The target is the small CPxCG-related zinc finger protein from Halobacteria.

Target sequence: MTCPDCGSERVTFGVPEDLRESLPEQSASATLCTHCLRLDPTDAATQDDPDFSAVSDAFPGGDAGVAMALAVGLLDSLALYRSEIADLLERVERGGTDPLLVLDRLAADPEIDPTFDPDRRRTQAEQLLYE

Starting binder sequence: NEIFEAIIKTAKILKAGPKDKEEEKQYVKMFIKNLKEIDLNLEILEDLKEIFEKLKKRFEREKDTDEELNKKILGLYAEIISLLKEMIEEKKSQ

Every structure and binding outcome here comes from computation rather than from experiment.

## K15R

Binder K15, in helix 1, forms a salt bridge with target D76 and a hydrogen bond to S77. What does K15R do?

Prediction: Binding is about the same. Arginine keeps the positive charge and both contacts, so the two residues seem interchangeable here.

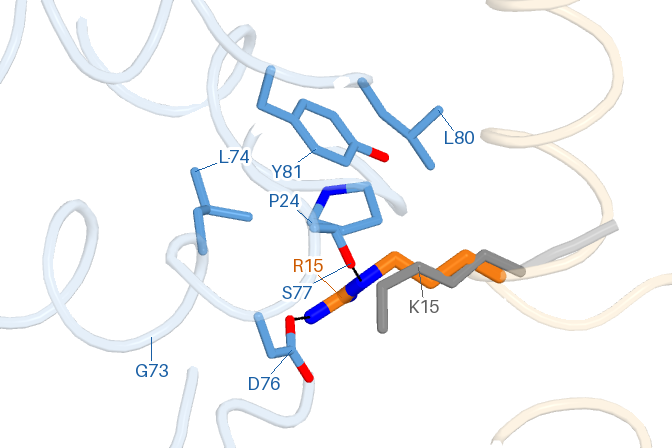
K15R near target D76 and S77, with the old side chain gray, the new one orange and target residues blue. Throughout, dashed lines are the polar contacts of just the one model drawn; a bond that most other predictions lack is treated as absent in the text.

## D47Y

Binder D47, in helix 3, pairs with target R120 and R121, hydrogen-bonds to Q124 and rests against A79. How does D47Y fare?

Prediction: Binding is much weaker, and no reliable pose emerges. Tyrosine probably cannot replace a small acid between these arginines.

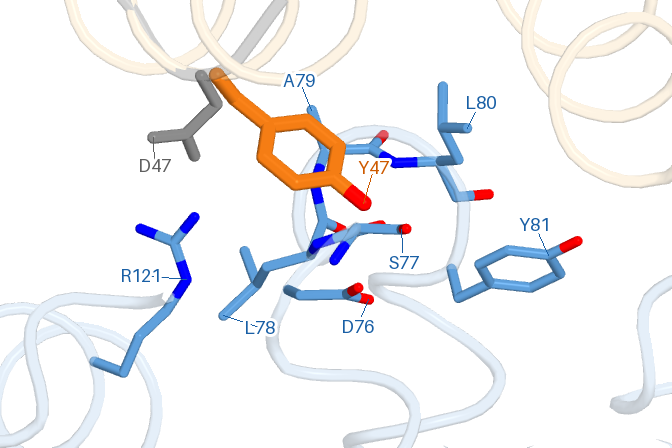
D47Y laid onto the parent's pose, near target A79 and R121.

## E46Y

Next door, binder E46 forms a salt bridge with target R120. What happens with E46Y?

Prediction: Affinity hardly changes. The tyrosine only grazes R120, suggesting that this salt bridge is dispensable.

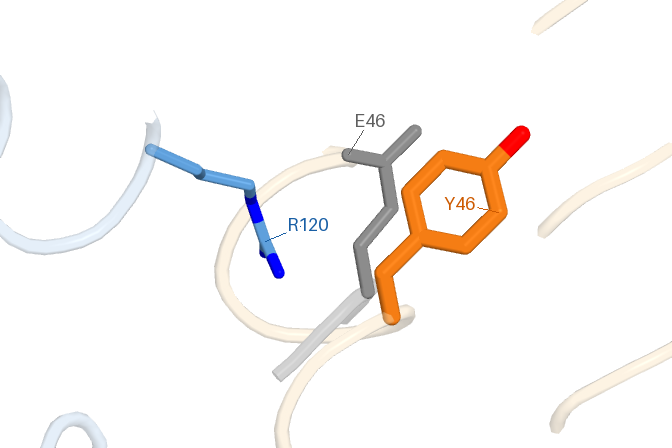
E46Y beside target R120.

## D47V

What if binder D47, the partner of target R120, R121 and Q124, takes the compact mutation D47V?

Prediction: The variant is expected to be a far weaker binder, with no dependable pose. Since a small replacement fares like a large one, the missing carboxylate is the likely cause.

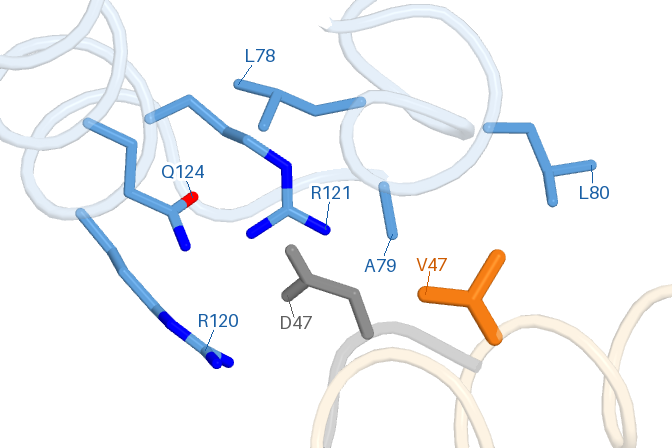
D47V with target A79, R120, R121 and Q124.

## K12T

Binder K12, in helix 1, lies against target L80 and Y81 and pairs with E84. What is the effect of K12T?

Prediction: Binding is weaker, and the pose becomes uncertain. Threonine is uncharged and probably too short to cover L80 and Y81 as lysine's long chain does.

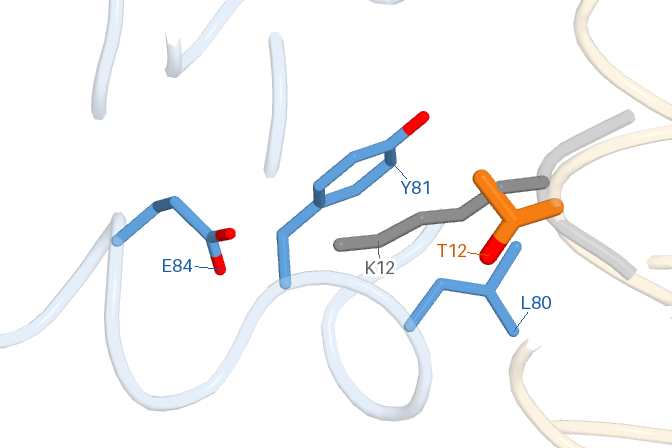
K12T with target L80, Y81 and E84.

## A11W

Binder A11, also in helix 1, sits against target L80. What does A11W do?

Prediction: The mutation greatly diminishes binding and leaves no trustworthy pose. There is probably too little room beside L80 for tryptophan.

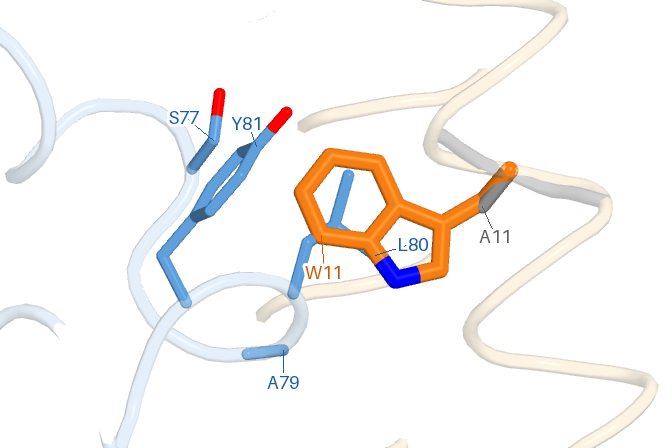
A11W laid onto the parent's pose, near target A79, L80 and Y81.

## K54N

Binder K54, in helix 3, hydrogen-bonds to T115 in a target loop. How does K54N compare?

Prediction: Binding is much stronger, and this variant becomes the parent sequence. N54 scarcely reaches T115, but binder E50 now packs against target F116, and binder R58 pairs with target D5 despite lying near the positive R38. Salt bridges from binder K12 to target E84 and binder E50 to target R120 disappear. The shorter side chain may let helix 3 settle into a better fit.

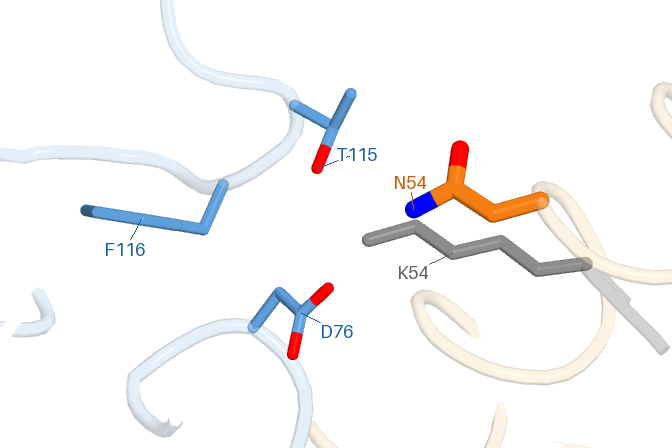
K54N with target D76, T115 and F116.

## E50N and R58Q

In helix 3, binder E50 contacts target F116, the D117 backbone and R121, while binder R58 pairs with target D5 and lies against R38. What follows from E50N with R58Q?

Prediction: Affinity decreases sharply. N50 only brushes target D76, and Q58 hardly meets R38. Losing the salt bridges to R121 and D5 is a plausible cause, though the two mutations' effects cannot be separated.

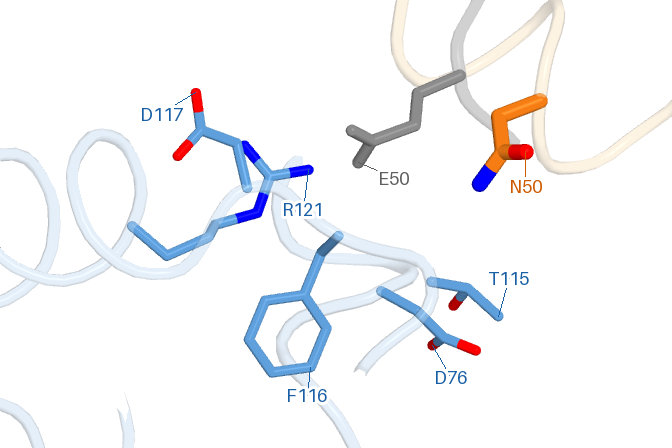
E50N with target D76, F116, D117 and R121.

## K15R with N54 present

Binder K15 still pairs with target D76 and packs against S77. What does K15R do in the new parent sequence?

Prediction: Binding is again essentially unchanged, so the parent stays. R15 keeps the salt bridge and adds hydrogen bonds to target S77 and the G73 backbone, evidently with little net benefit.

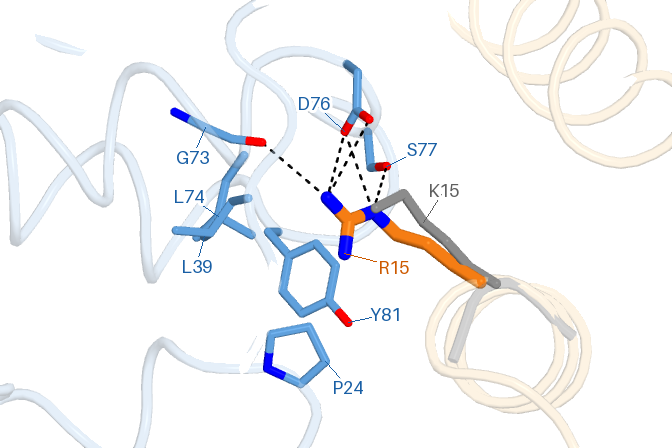
K15R with target G73, D76 and S77.

## E50R

Binder E50 pairs with target R121 and touches F116 and the D117 backbone. What happens when E50R reverses its charge?

Prediction: The mutation strongly weakens binding. R50 hydrogen-bonds to the backbone of target D76 but brings a positive charge close to R121, and binder D47 loses its hydrogen bond to target Q124. This arginine-rich patch seems to call for an acid.

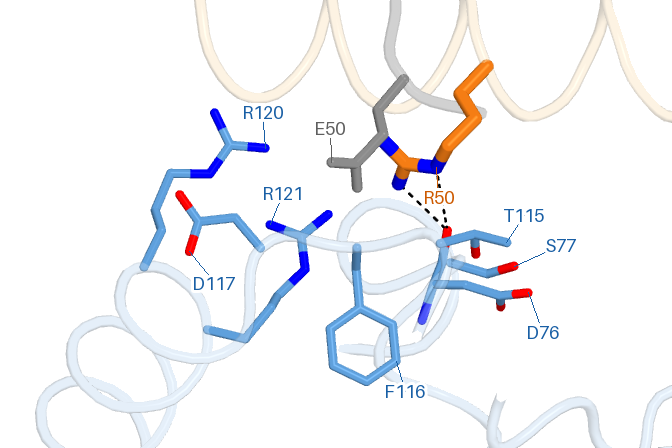
E50R with target D76, F116, D117 and R121.

## I8N and K15M

In helix 1, binder I8 packs against target L80, and binder K15 pairs with target D76. How do I8N and K15M fare together?

Prediction: Binding is far weaker, with no reliable pose. One mutation puts a polar group at a hydrophobic contact and the other removes a paired charge, so either or both could be responsible.

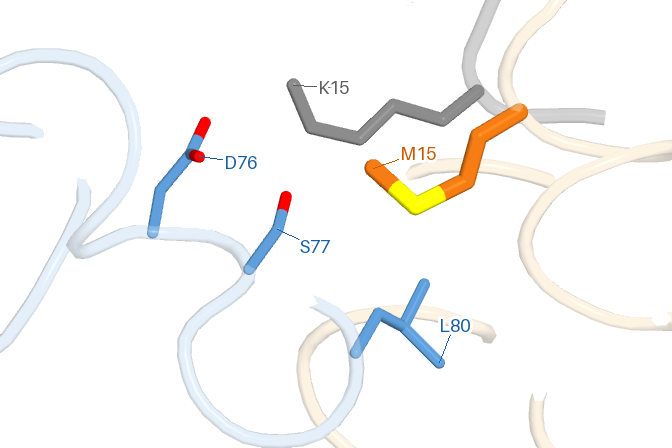
K15M with target D76, S77 and L80.

## R58E

Binder R58 lies near both the negative D5 and the positive R38 of the target. What does R58E do?

Prediction: Affinity decreases steeply. E58 makes little contact with R38, the D5 salt bridge is gone, and binder E50 leaves target F116. Pairing with D5 apparently matters more than avoiding repulsion from R38.

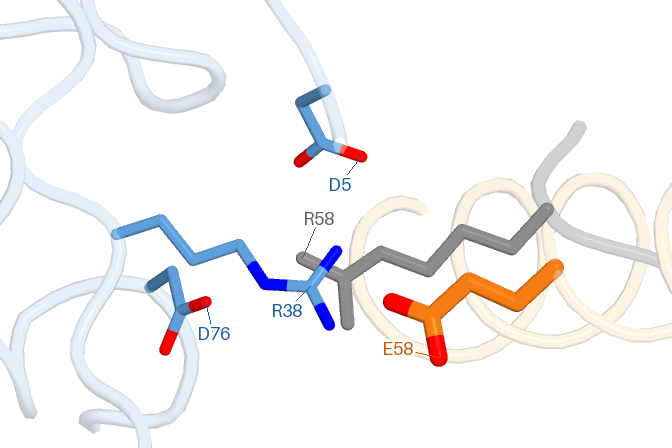
R58E with target D5, R38 and D76.

## R58Y

What if R58Y puts an aromatic ring in place of the binder arginine that pairs with target D5?

Prediction: This variant is expected to be a much weaker binder. Y58 packs against D5 and hydrogen-bonds to it, while binder E50 loses contact with target F116. A neutral hydrogen bond seems a poor substitute for the salt bridge.

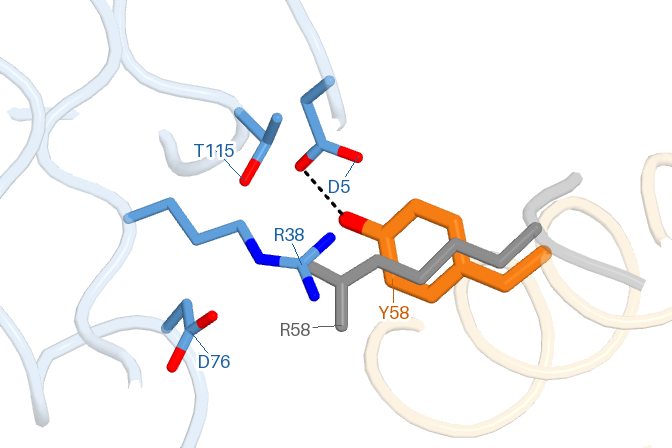
R58Y with target D5, R38 and D76.

## I8V and R58S

Binder I8 touches target L80, and binder R58 contacts target D5 and R38. What is the result of shortening both with I8V and R58S?

Prediction: The pair greatly diminishes binding. V8 still rests on L80, whereas S58 has no lasting target contact. The other variants at position 58 make the lost arginine the likelier cause, although I8V may contribute.

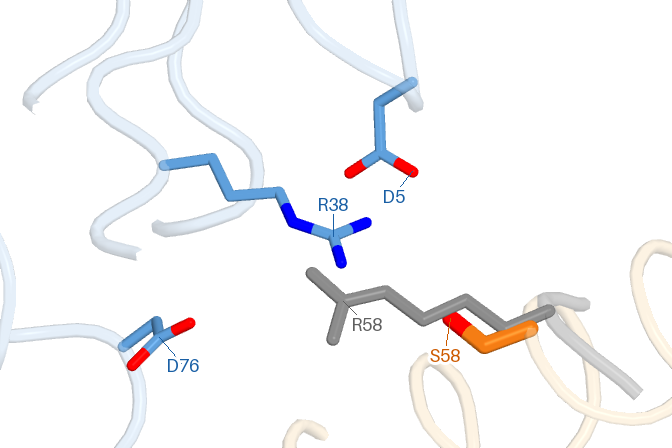
R58S with target D5, R38 and D76.

## K15R and L55F

Binder K15 contacts target D76 and S77, while binder L55, in helix 3, has no steady contact with the target. What do K15R and L55F do together?

Prediction: Binding is stronger, and both mutations enter the parent sequence. R15 keeps D76, packs against target P24 and hydrogen-bonds to S77 and the G73 backbone, and binder K12 regains target E84. K15R alone made little difference, which points to L55F or the combination. F55 has no steady target contact either, so the contacts do not explain its role.

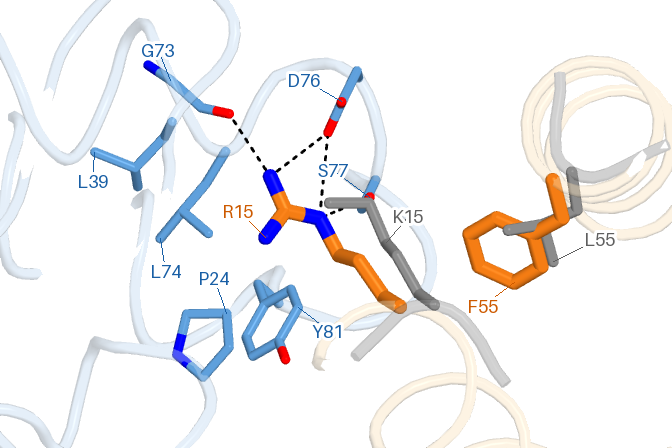
K15R, from the variant also carrying L55F, with target P24, G73, D76 and S77.

## A11G

Binder A11 packs against target L80. What happens when A11G removes its methyl group?

Prediction: Affinity increases, and the mutation joins the parent sequence. G11 only grazes L80, binder R15 gains a hydrogen bond to the backbone of target L39, and binder D47 stops packing against target A79. Glycine usually destabilizes helices, but here the extra room may let helix 1 seat better, consistent with tryptophan's poor showing.

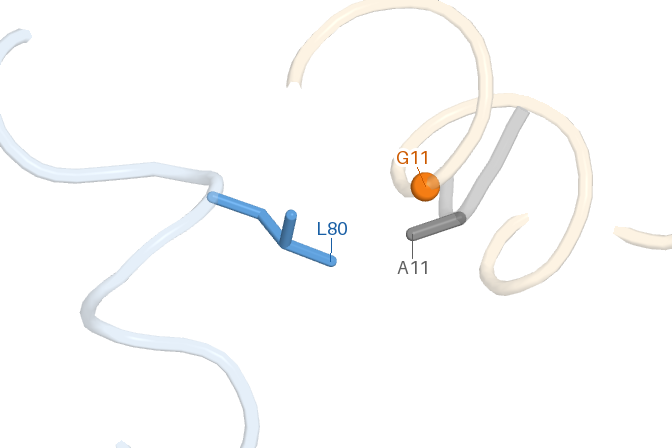
A11G beside target L80.

## I7F and D47F

Binder I7, in helix 1, lightly touches target L80, and binder D47 holds target R120, R121 and Q124. How do I7F and D47F fare together?

Prediction: Binding is far weaker, and no dependable pose is found. Removing the acid at position 47 fits the earlier losses there, but the effect of I7F alone is unknown.

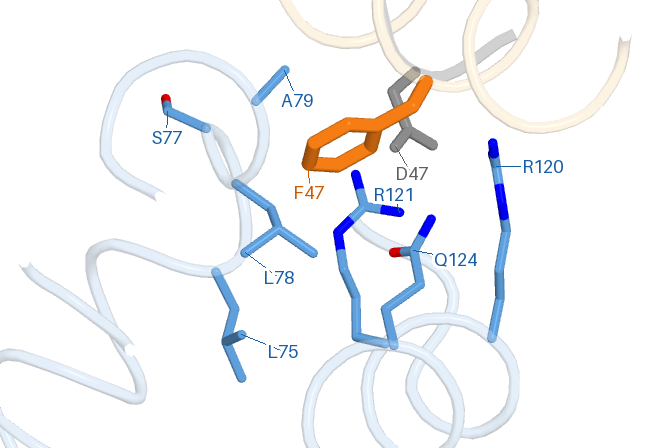
D47F with target A79, R120, R121 and Q124.

## What the target wants

The best design carries A11G, K15R, K54N and L55F. It has a confidently modelled interface and is predicted to bind much more strongly than the starting design.

Final binder sequence: NEIFEAIIKTGKILRAGPKDKEEEKQYVKMFIKNLKEIDLNLEILEDLKEIFENFKKRFEREKDTDEELNKKILGLYAEIISLLKEMIEEKKSQ

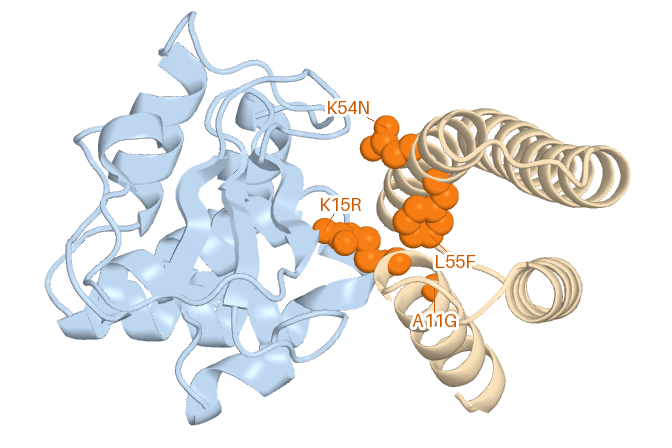
The final complex, with the target pale blue, the binder pale orange and the mutated side chains as orange spheres.

On binder helix 3, the predictions favor charges that complement the target. D47 pairs with target R120 and R121 and hydrogen-bonds to Q124, E50 pairs with R121, and R58 reaches target D5 and D76. Binder I51 supplies hydrophobic packing against target S77 and L80. Asparagine is preferred to lysine at position 54, and phenylalanine at 55 is favored alongside R15, while position 46 tolerates tyrosine.

On helix 1, they favor a hydrophobic residue at 8 against target L80, very little bulk at 11, a long lysine at 12 across target L80, Y81 and E84, and a positive residue at 15 facing target D76 and S77.

The changes to avoid, by these predictions, are removing the acid at binder position 47, reversing the charge at 50, replacing R58, shortening K12 and crowding position 11.